User: A phenylalanine in a loop catches my eye on this target, a type II toxin-antitoxin toxin of the RelE/ParE family from Actinomycetes (the sequence may be one domain of it). My binder is an antibody Fv, and I want to learn which replacements improve it.

Target: MPERQIRFPEQAWQQVEALPQRLRWTVQRAIFHLLDEPVPTLADPFPPGDPLPGAYELHLPADGVTIWYVVTPHDGNEVISIQLVRVDT

Starting heavy-chain and light-chain: VH: EVQLVQSGAEVKKPGESLKISCKGSGYDITDHAIGWVRQMPGEGLEWLGIIEPYYSVAKYSPSFQGQVTISVDKSINTAYLHWSSLKASDTAMYFCARIAVPIERDGSVNFLFDPWGQGTLVTVSS VL: EIQMTQSPSTLSASVGDRVTITCRASQSLETNLAWYQQKPGKAPKLLIYKASTLQSGVPSRFSASGSGTEFTLTISGLQPDDFATYYCQQALNINFAFGQGTKVEIK

Modelled complex:
């Protein structure tokens, strides 16, 4: 099994810092699962119709959150970069 | 104040079952993963496994897979470590800890044990 | 699985000494490394995370540095309260691993 890590580029970090506490827990739970399964059932290739390599959108409809992320392989390991955290209306 | 309070010390015989508890206070345990760590007498720390209690998903250290069961009762804010049949080699101090996941401005994410329960001494002898 | 190795295993020191503990990882952690202090009969206590960030309430005589595969914990001006066992922990992901520990004893 590859060793995986999570990165939050500055924009995504700012989005998480602006979230209410309940939604920060939602993001925390999501990254926990992505470490175990980087392309879970609720993830779709992103953008729709013409996806970028390794790019996915994880849908968390119960919490009204969508997470755009990129999985980059590196020497048998993987880096999961959280690009955007969107609160759905 | 966030606290984890563990059940009291146990003296058991080989072959007996045991379930020790870790009760959270000051927060809802479904908001964070809970880890279990073993410390054998005079030895270092060994992680046993974790549970993500919102979905009740447990992950075990390969060394302990199949030896213990980690569970949660959300209604009483409590996590458990369970042996169906104790061995003398299970004699140890057992800690629970909340998994803290700070996300830092530089983009790094750490997975940490904080806070810890006070520990439960389990002694298994004939 | 990432392996963590500490040195030394035991260290004898006097009050006021400067002590340094080393932790090595089998793979790069970047800065994803934590340090814990444990006193006999007590739970471990988080001291440092992200290789060098002091946890709230930790005295400033504790400092730490490192990145990649090699990390150090330094206590400048050792106090009686600092005689304990110290553990490093890989904090990169949820495949946790601790170093074997370094016991700091009174000389």
């Amino acid at each position: 099994m590859p060793e995986r890590q999570i990165r939050f580029p500055e924009q995504a970090w700012q989005q998480v810092e602006a979230l209410p506490q309940r939604l920060r827990w939602t993001v925390q739970r999501a990254i926990f699962h992505l470490l175990d399964e980087p392309v879970p059932t609720l993830a779709d290739p992103f953008p729709p119709g013409d996806p970028l390599p390794g790019a996915y959108e994880l849908h968390l409809p119960a919490d009204g959150v969508t997470i755009w992320y990129v999985v980059t392989p590196h020497d048998g390991n993987e880096v999961i970069s959280i690009q955007l955290v969107r609160v759905d209306t | 104040e966030v606290q984890l309070v563990q059940s009291g010390a146990e003296v058991k015989k080989p072959g007996e079952s045991l379930k020790i508890s870790c009760k959270g206070s000051g927060y809802d345990i479904t908001d964070h993963a809970i880890g279990w760590v073993r410390q054998m007498p005079g030895e270092g720390l060994e992680w046993l496994g974790i549970i993500e209690p919102y979905y009740s998903v447990a992950k075990y250290s390969p060394s302990f897979q199949g030896q213990v069961t980690i569970s949660v009762d959300k209604s009483i804010n409590t996590a458990y470590l369970h042996w169906s049949s104790l061995k003398a080699s299970d004699t140890a101090m057992y800690f629970c800890a909340r998994i803290a996941v700070p996300i830092e401005r530089d983009g790094s994410v750490n997975f940490l044990f904080d806070p810890w329960g006070q520990g439960t001494l389990v002694t298994v002898s004939s | 699985e990432i392996q963590m190795t500490q040195s030394p295993s035991t260290l004898s020191a006097s009050v006021g000494d400067r002590v340094t503990i080393t932790c090595r990882a089998s793979q790069s952690l970047e800065t994803n490394l934590a340090w814990y202090q444990q006193k006999p009969g007590k739970a471990p206590k988080l001291l440092i995370y992200k290789a060098s960030t002091l946890q709230s309430g930790v005295p400033s005589r504790f400092s730490a540095s490192g990145s990649g595969t090699e990390f150090t914990l330094t206590i400048s001006g050792l106090q009686p309260d600092d005689f304990a066992t110290y553990y490093c922990q890989q904090a990169l992901n949820i495949n946790f691993a601790f170093g074997q520990g370094t016991k700091v004893e009174i000389k």

What does the binder do with that phenylalanine?

Model: That is the target's F8. In the starting model, heavy-chain G107 bonds to it backbone to backbone, while heavy-chain I103 and V109 lie against it. Other heavy-chain loops cover the target's helices around W25, R29, F32 and H33, and the light-chain reaches E3, R4, Q5 and R7. Residue numbers simply count along each chain. Everything here, structures and binding effects alike, is computer prediction, not measurement.

User: Start near F8. Is heavy-chain V109→L worth pursuing for binding?

Model: No, it is predicted to bind far worse, so the starting design stays the current lead. V109 sits in CDR-H3 against the target's I6 and F8. The model gives no reliable picture of L109. Leucine is just as greasy but larger, so the space here may be too tight for it; that is an inference.

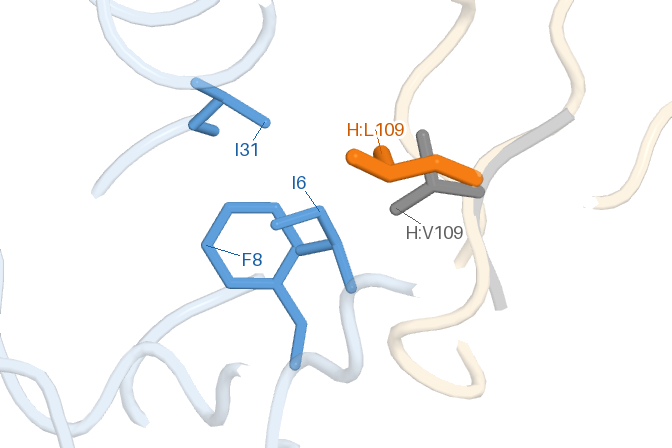
Heavy-chain V109→L near target I6, F8 and I31, with the old side chain in gray, the new one in orange and the target in blue. Here and below, any dashes link polar atoms that lie close in one sampled model; the discussion ignores those that don't recur across predictions.

User: Would heavy-chain Y55→P together with light-chain N32→R make the binder better?

Model: Probably not; the pair looks far worse in the predictions, and the current lead is kept. Y55, in CDR-H2, rests on the target's H33, and N32, in CDR-L1, only grazes Q5. Neither new residue is placed dependably. Proline stiffens the backbone and might disturb its loop, but this trial can't separate the two replacements.

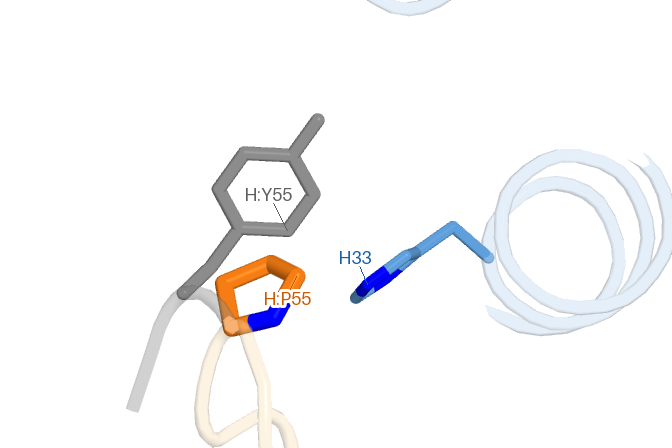
Heavy-chain Y55→P beside target H33.

User: Is heavy-chain F111→Q with light-chain E30→D an improvement or a regression over the current lead?

Model: A regression, and a large one by prediction; the lead doesn't change. F111, in CDR-H3, covers the target's L35, and E30, in CDR-L1, forms a salt bridge with R7. The new contacts can't be modelled with confidence. Glutamine puts a polar group where a greasy ring met leucine, a plausible cost, though the share due to E30→D is unknown.

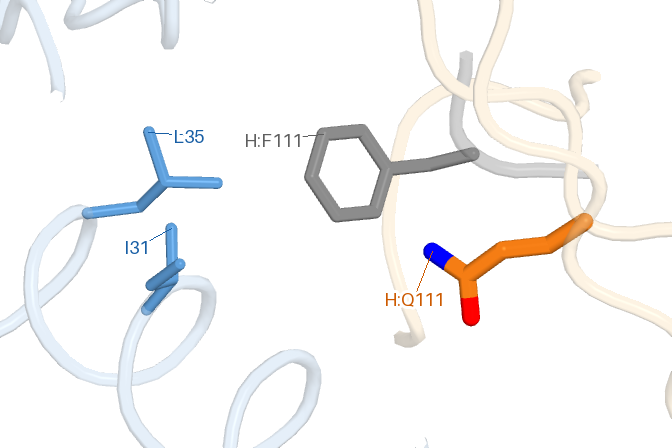
Heavy-chain F111→Q near target I31 and L35.

User: Are heavy-chain E104→I and D106→E, made together, predicted to bind the target more strongly?

Model: No, they appear to bind much more weakly, and the lead stands. E104 holds the target's W13 through its own backbone, and D106 has no steady contact in the lead. Both are in CDR-H3. The variant yields no trustworthy pose, and the known contacts don't explain so large a loss.

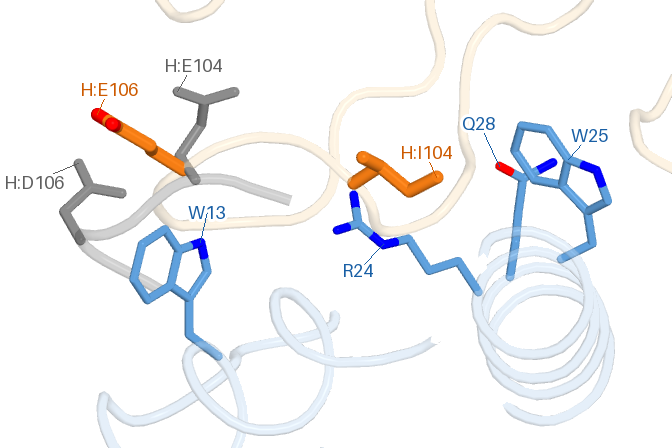
Heavy-chain E104→I and D106→E laid onto the earlier design's pose, with target W13, R24, W25 and Q28.

User: Before I put heavy-chain V57→I and D106→I on the order sheet, tell me: do they hurt binding?

Model: Yes, predicted binding suffers badly, so neither is carried forward. V57, in CDR-H2, touches the target's H33; D106 again has no steady partner. Isoleucine is a mild change from valine, while D106→I swaps a charge for a greasy side chain. Without a dependable pose, the contacts can't say which replacement is responsible.

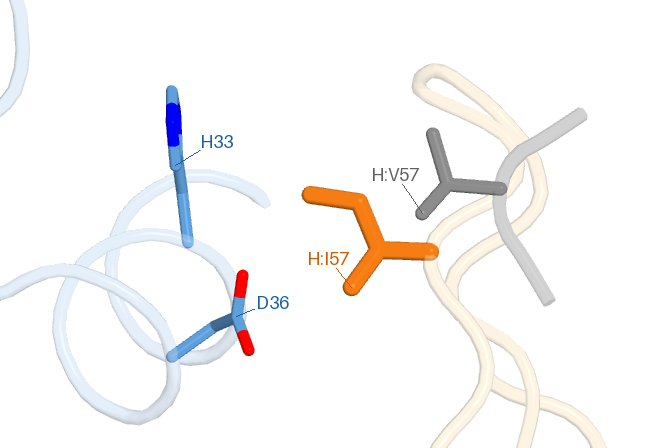
Heavy-chain V57→I near target H33 and D36.

User: Classify the effect of heavy-chain Y54→W on affinity: enhancing, neutral or detrimental?

Model: Detrimental by prediction, though less severely than the trials so far; the lead remains. Y54, in CDR-H2, lies on the target's R29, and W54 still does. Elsewhere heavy-chain I103 gains W13 and F111 gains I31, while light-chain I2 loses E3. The contacts don't settle the matter; perhaps the bulkier tryptophan fits less comfortably.

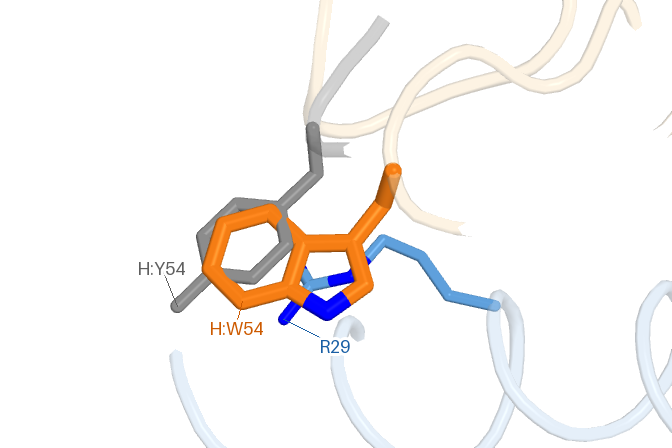
Heavy-chain Y54→W beside target R29.

User: Over to the light-chain. Is L92→M worth pursuing for binding?

Model: Yes, it is predicted to bind better, and it becomes the current lead. L92, in CDR-L3, sits against the target's Q5, and M92 keeps that contact. Heavy-chain F111 also gains I31, while heavy-chain Y55 lets go of H33. Methionine is greasy like leucine but more flexible, which may help it settle against Q5.

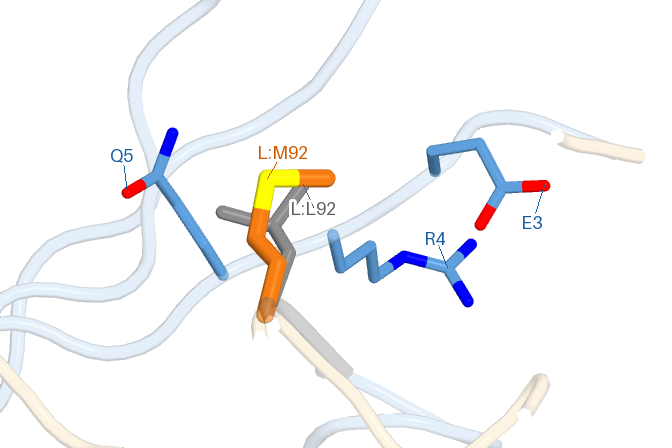
Light-chain L92→M near target E3, R4 and Q5.

User: With M92 in place, would heavy-chain I103→R plus light-chain E30→D make the binder better?

Model: Probably not; the pair looks far worse in the predictions, and the M92 design stays in front. In that lead, I103 lies against the target's F8 and W13 and bonds to W13 through its backbone. R103 still touches both, adds a salt bridge with E10 and bonds to F8's backbone, but the backbone bonds from I103 and E104 to W13 vanish. D30 trades the salt bridge with R7 for hydrogen bonds to Q5 and H74. A charged side chain may suit this greasy spot poorly, but the effects of the two replacements are not separated.

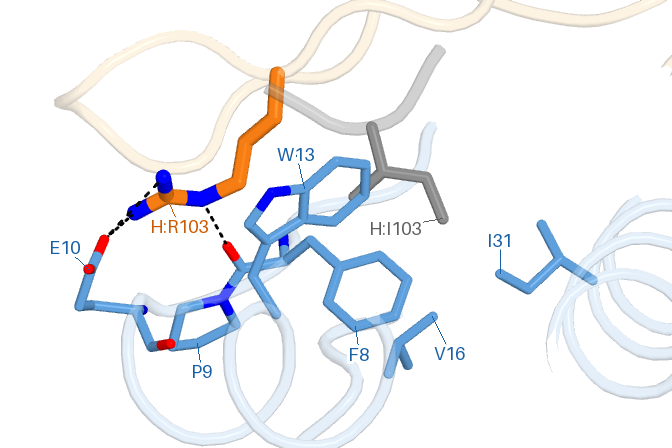
Heavy-chain I103→R near target F8, P9, E10, W13, V16 and I31.

User: Is heavy-chain S108→Q an improvement or a regression over the current lead?

Model: Neither; it is predicted to perform on par, and the lead is kept. S108 is in CDR-H3 but has no steady contact with the target, and Q108 finds none either. Swapping one uncharged polar residue for a longer one here seems to have little to act on.

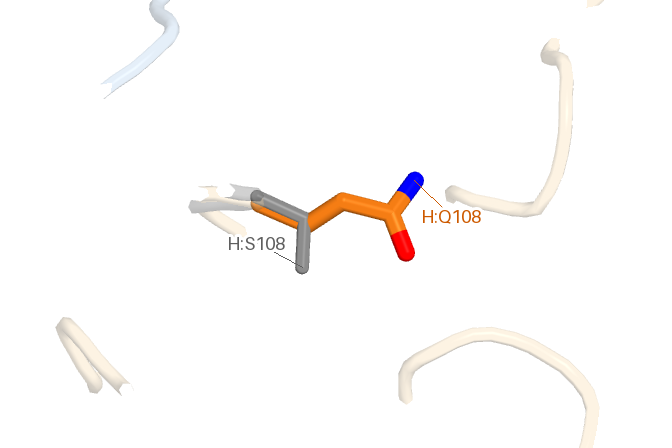
Heavy-chain S108→Q, with no target residue close enough to be drawn.

User: Is heavy-chain I103→V, on its own, predicted to bind the target more strongly?

Model: No, it appears to bind far more weakly, so I103 stays. V103 still rests on the target's F8 and W13, but its backbone bond to W13 is gone, as is the one from heavy-chain E104. Light-chain Q27 also loses its hydrogen bond to N77. Valine is slightly smaller than isoleucine, so it may fill this spot less well and leave the loop less firmly held.

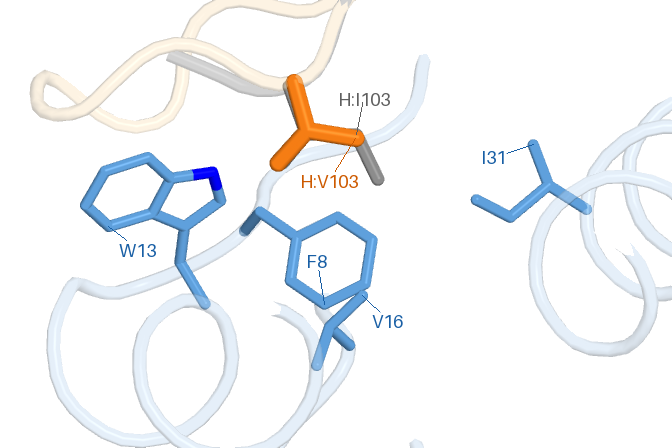
Heavy-chain I103→V near target F8, W13, V16 and I31.

User: Before heavy-chain P53→R and V109→R go on the order sheet: do they hurt binding to the target?

Model: Yes, predicted binding suffers greatly, and the lead is unchanged. P53, in CDR-H2, has no steady contact, whereas V109 lies against the target's I6 and F8. The new arginines can't be placed reliably. A long, charged side chain is a likely misfit for the greasy surroundings of V109, though P53→R may contribute.

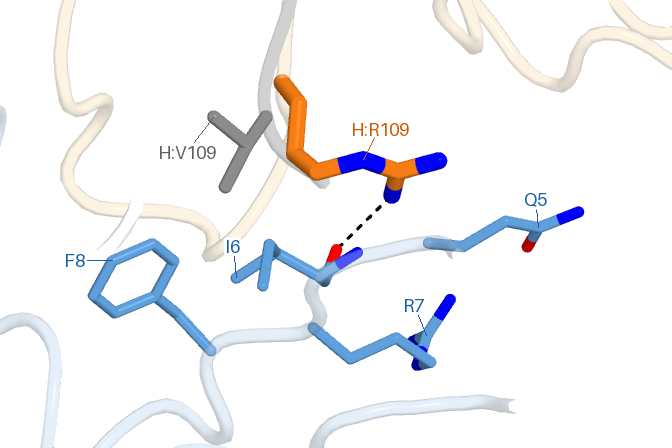
Heavy-chain V109→R near target Q5, I6, R7 and F8.

User: Classify heavy-chain I99→T with G107→D: enhancing, neutral or detrimental?

Model: Detrimental, strongly so by prediction; the lead holds. Both sit in CDR-H3: I99 against the target's F32, and G107 bonded backbone to backbone with F8. No confident contacts emerge for the variant. Threonine is more polar than isoleucine, and aspartate adds a charged side chain where glycine had none; either could be the culprit.

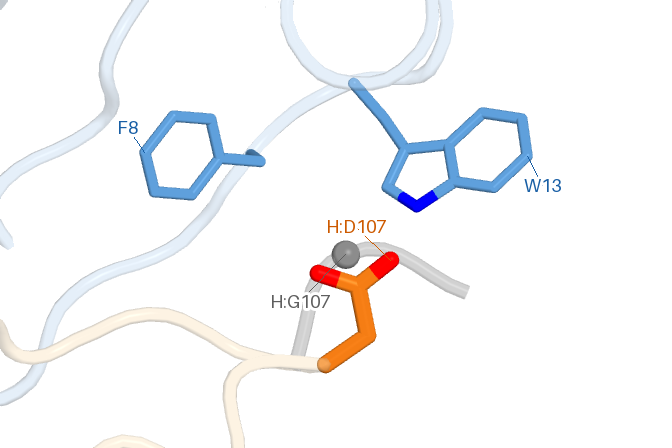
Heavy-chain G107→D laid onto the earlier design's pose, with target F8 and W13.

User: Is the heavy-chain D31→A and I103→T variant worth pursuing for binding?

Model: No, it is predicted to bind far worse, and the lead continues. D31, in CDR-H1, touches the target's W25, and I103 meets F8 and W13. The altered contacts can't be read from the model. Threonine is smaller and more polar than isoleucine, which probably doesn't suit these aromatic neighbors, but D31→A may share the blame.

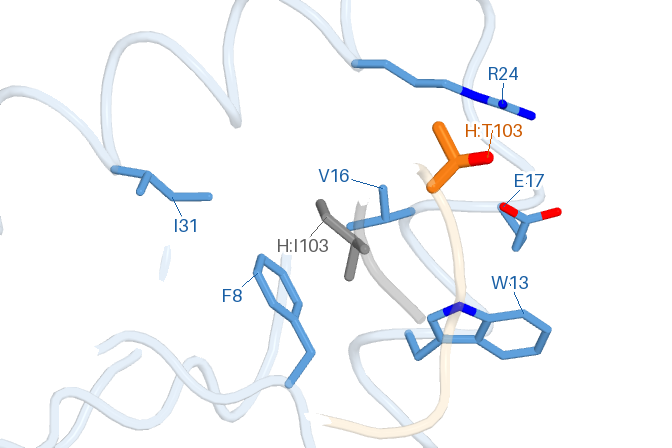
Heavy-chain I103→T laid onto the earlier design's pose, with target F8, W13, V16, E17, R24 and I31.

User: Would heavy-chain G107→R, alone, make the binder better?

Model: Probably not; it looks far worse in the predictions, and G107 is kept. R107 still makes the backbone pairing with the target's F8 and even lies against F8 and P9. More contact does not mean a better prediction here. A plausible reason is that the loop has little room for a large side chain where glycine sat.

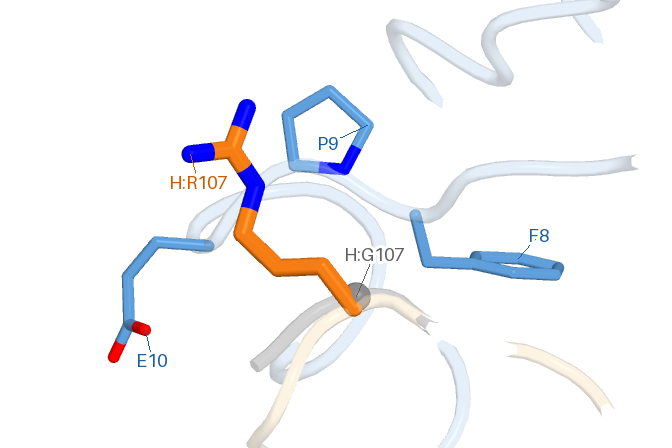
Heavy-chain G107→R near target F8, P9 and E10.

User: Are heavy-chain Y55→D and A58→I together an improvement or a regression over the current lead?

Model: An improvement, by prediction, and both are carried forward. Both positions are in CDR-H2. Y55 lay on the target's R29 in the previous lead; D55 only brushes R29 and H33. A58 had no steady contact, and I58 has none. A negative charge near R29 may be favorable, but the contacts alone don't explain the gain or divide it between the two.

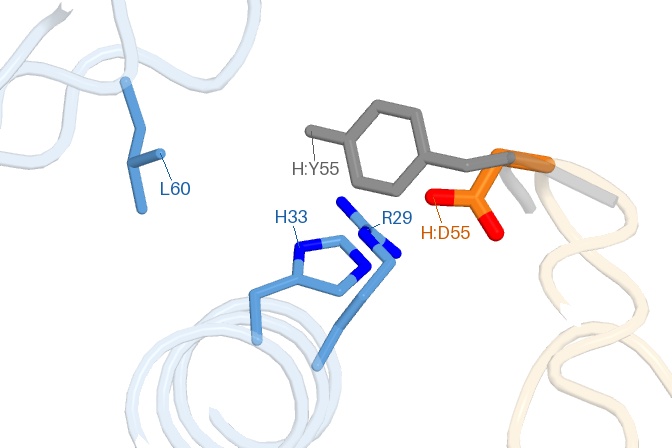
Heavy-chain Y55→D near target R29, H33 and L60.

User: Starting from that new lead, are heavy-chain V57→F and P102→K predicted to bind the target more strongly?

Model: Yes, the pair appears to bind more strongly and becomes the current lead. V57 merely grazed the target's H33, while F57 spreads over F32, H33 and D36. K102, in CDR-H3, gains no steady contact, just as P102 had none. Heavy-chain I103 gives up its side-chain contact with W13. The larger aromatic ring is a reasonable source of the gain, though K102 could contribute.

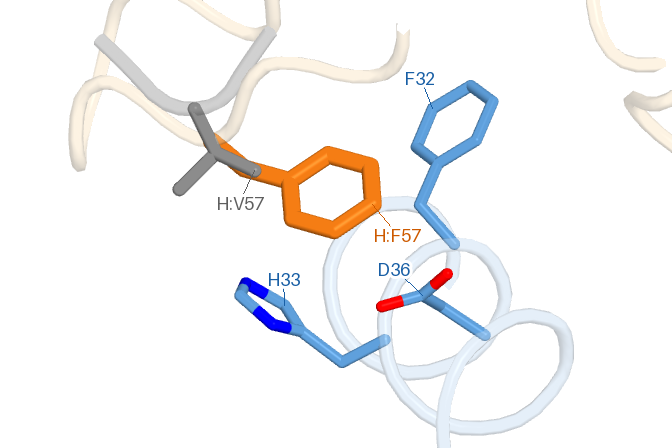
Heavy-chain V57→F near target F32, H33 and D36.

User: Which design finishes in front, and how does it differ from the one I gave you?

Model: This last lead is the overall best, predicted to be far better than the start. It carries light-chain L92→M and heavy-chain Y55→D, V57→F, A58→I and P102→K. In its model, D55 hydrogen-bonds to the target's H33, and heavy-chain F111 covers I31, F32 and L35.

Final heavy-chain and light-chain: VH: EVQLVQSGAEVKKPGESLKISCKGSGYDITDHAIGWVRQMPGEGLEWLGIIEPYDSFIKYSPSFQGQVTISVDKSINTAYLHWSSLKASDTAMYFCARIAVKIERDGSVNFLFDPWGQGTLVTVSS VL: EIQMTQSPSTLSASVGDRVTITCRASQSLETNLAWYQQKPGKAPKLLIYKASTLQSGVPSRFSASGSGTEFTLTISGLQPDDFATYYCQQAMNINFAFGQGTKVEIK

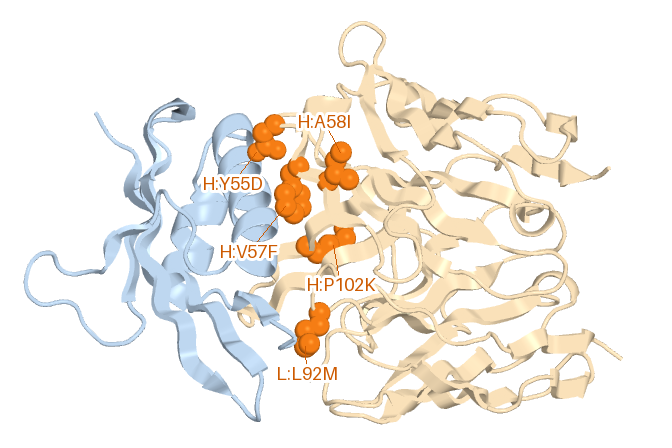
The whole final complex, with the target in pale blue, the binder in pale orange and the side chains that differ from the start as orange spheres.

User: So what does this target want from a binder?

Model: Around the target's F8 and W13, the predictions favor leaving the heavy-chain CDR-H3 loop alone. Position 103 wants isoleucine: valine alone is far worse, and arginine and threonine also fail, each alongside another replacement. Position 109 wants valine, since leucine alone is far worse and arginine fails in a pair. Position 107 wants glycine; arginine alone is far worse even with the F8 pairing intact, and aspartate fails in a pair.

Over the target's helices, the predictions favor tyrosine over tryptophan at heavy-chain 54, by R29. Phenylalanine at 57, across F32, H33 and D36, and aspartate at 55, near R29 and H33, both look promising, but each arrived with a partner. Greasy residues at 99 and 111, facing F32 and L35, are sensible to keep, with the same caution.

On the light-chain, methionine at 92 against Q5 is the one gain seen in isolation. Keeping E30 opposite R7 is prudent, though its replacement was never tested alone.

What to avoid is bulk or charge forced into the F8 loop, and the assumption that an added contact, even a salt bridge, means tighter binding. All of this remains a guide to what the predictions favor until someone measures it.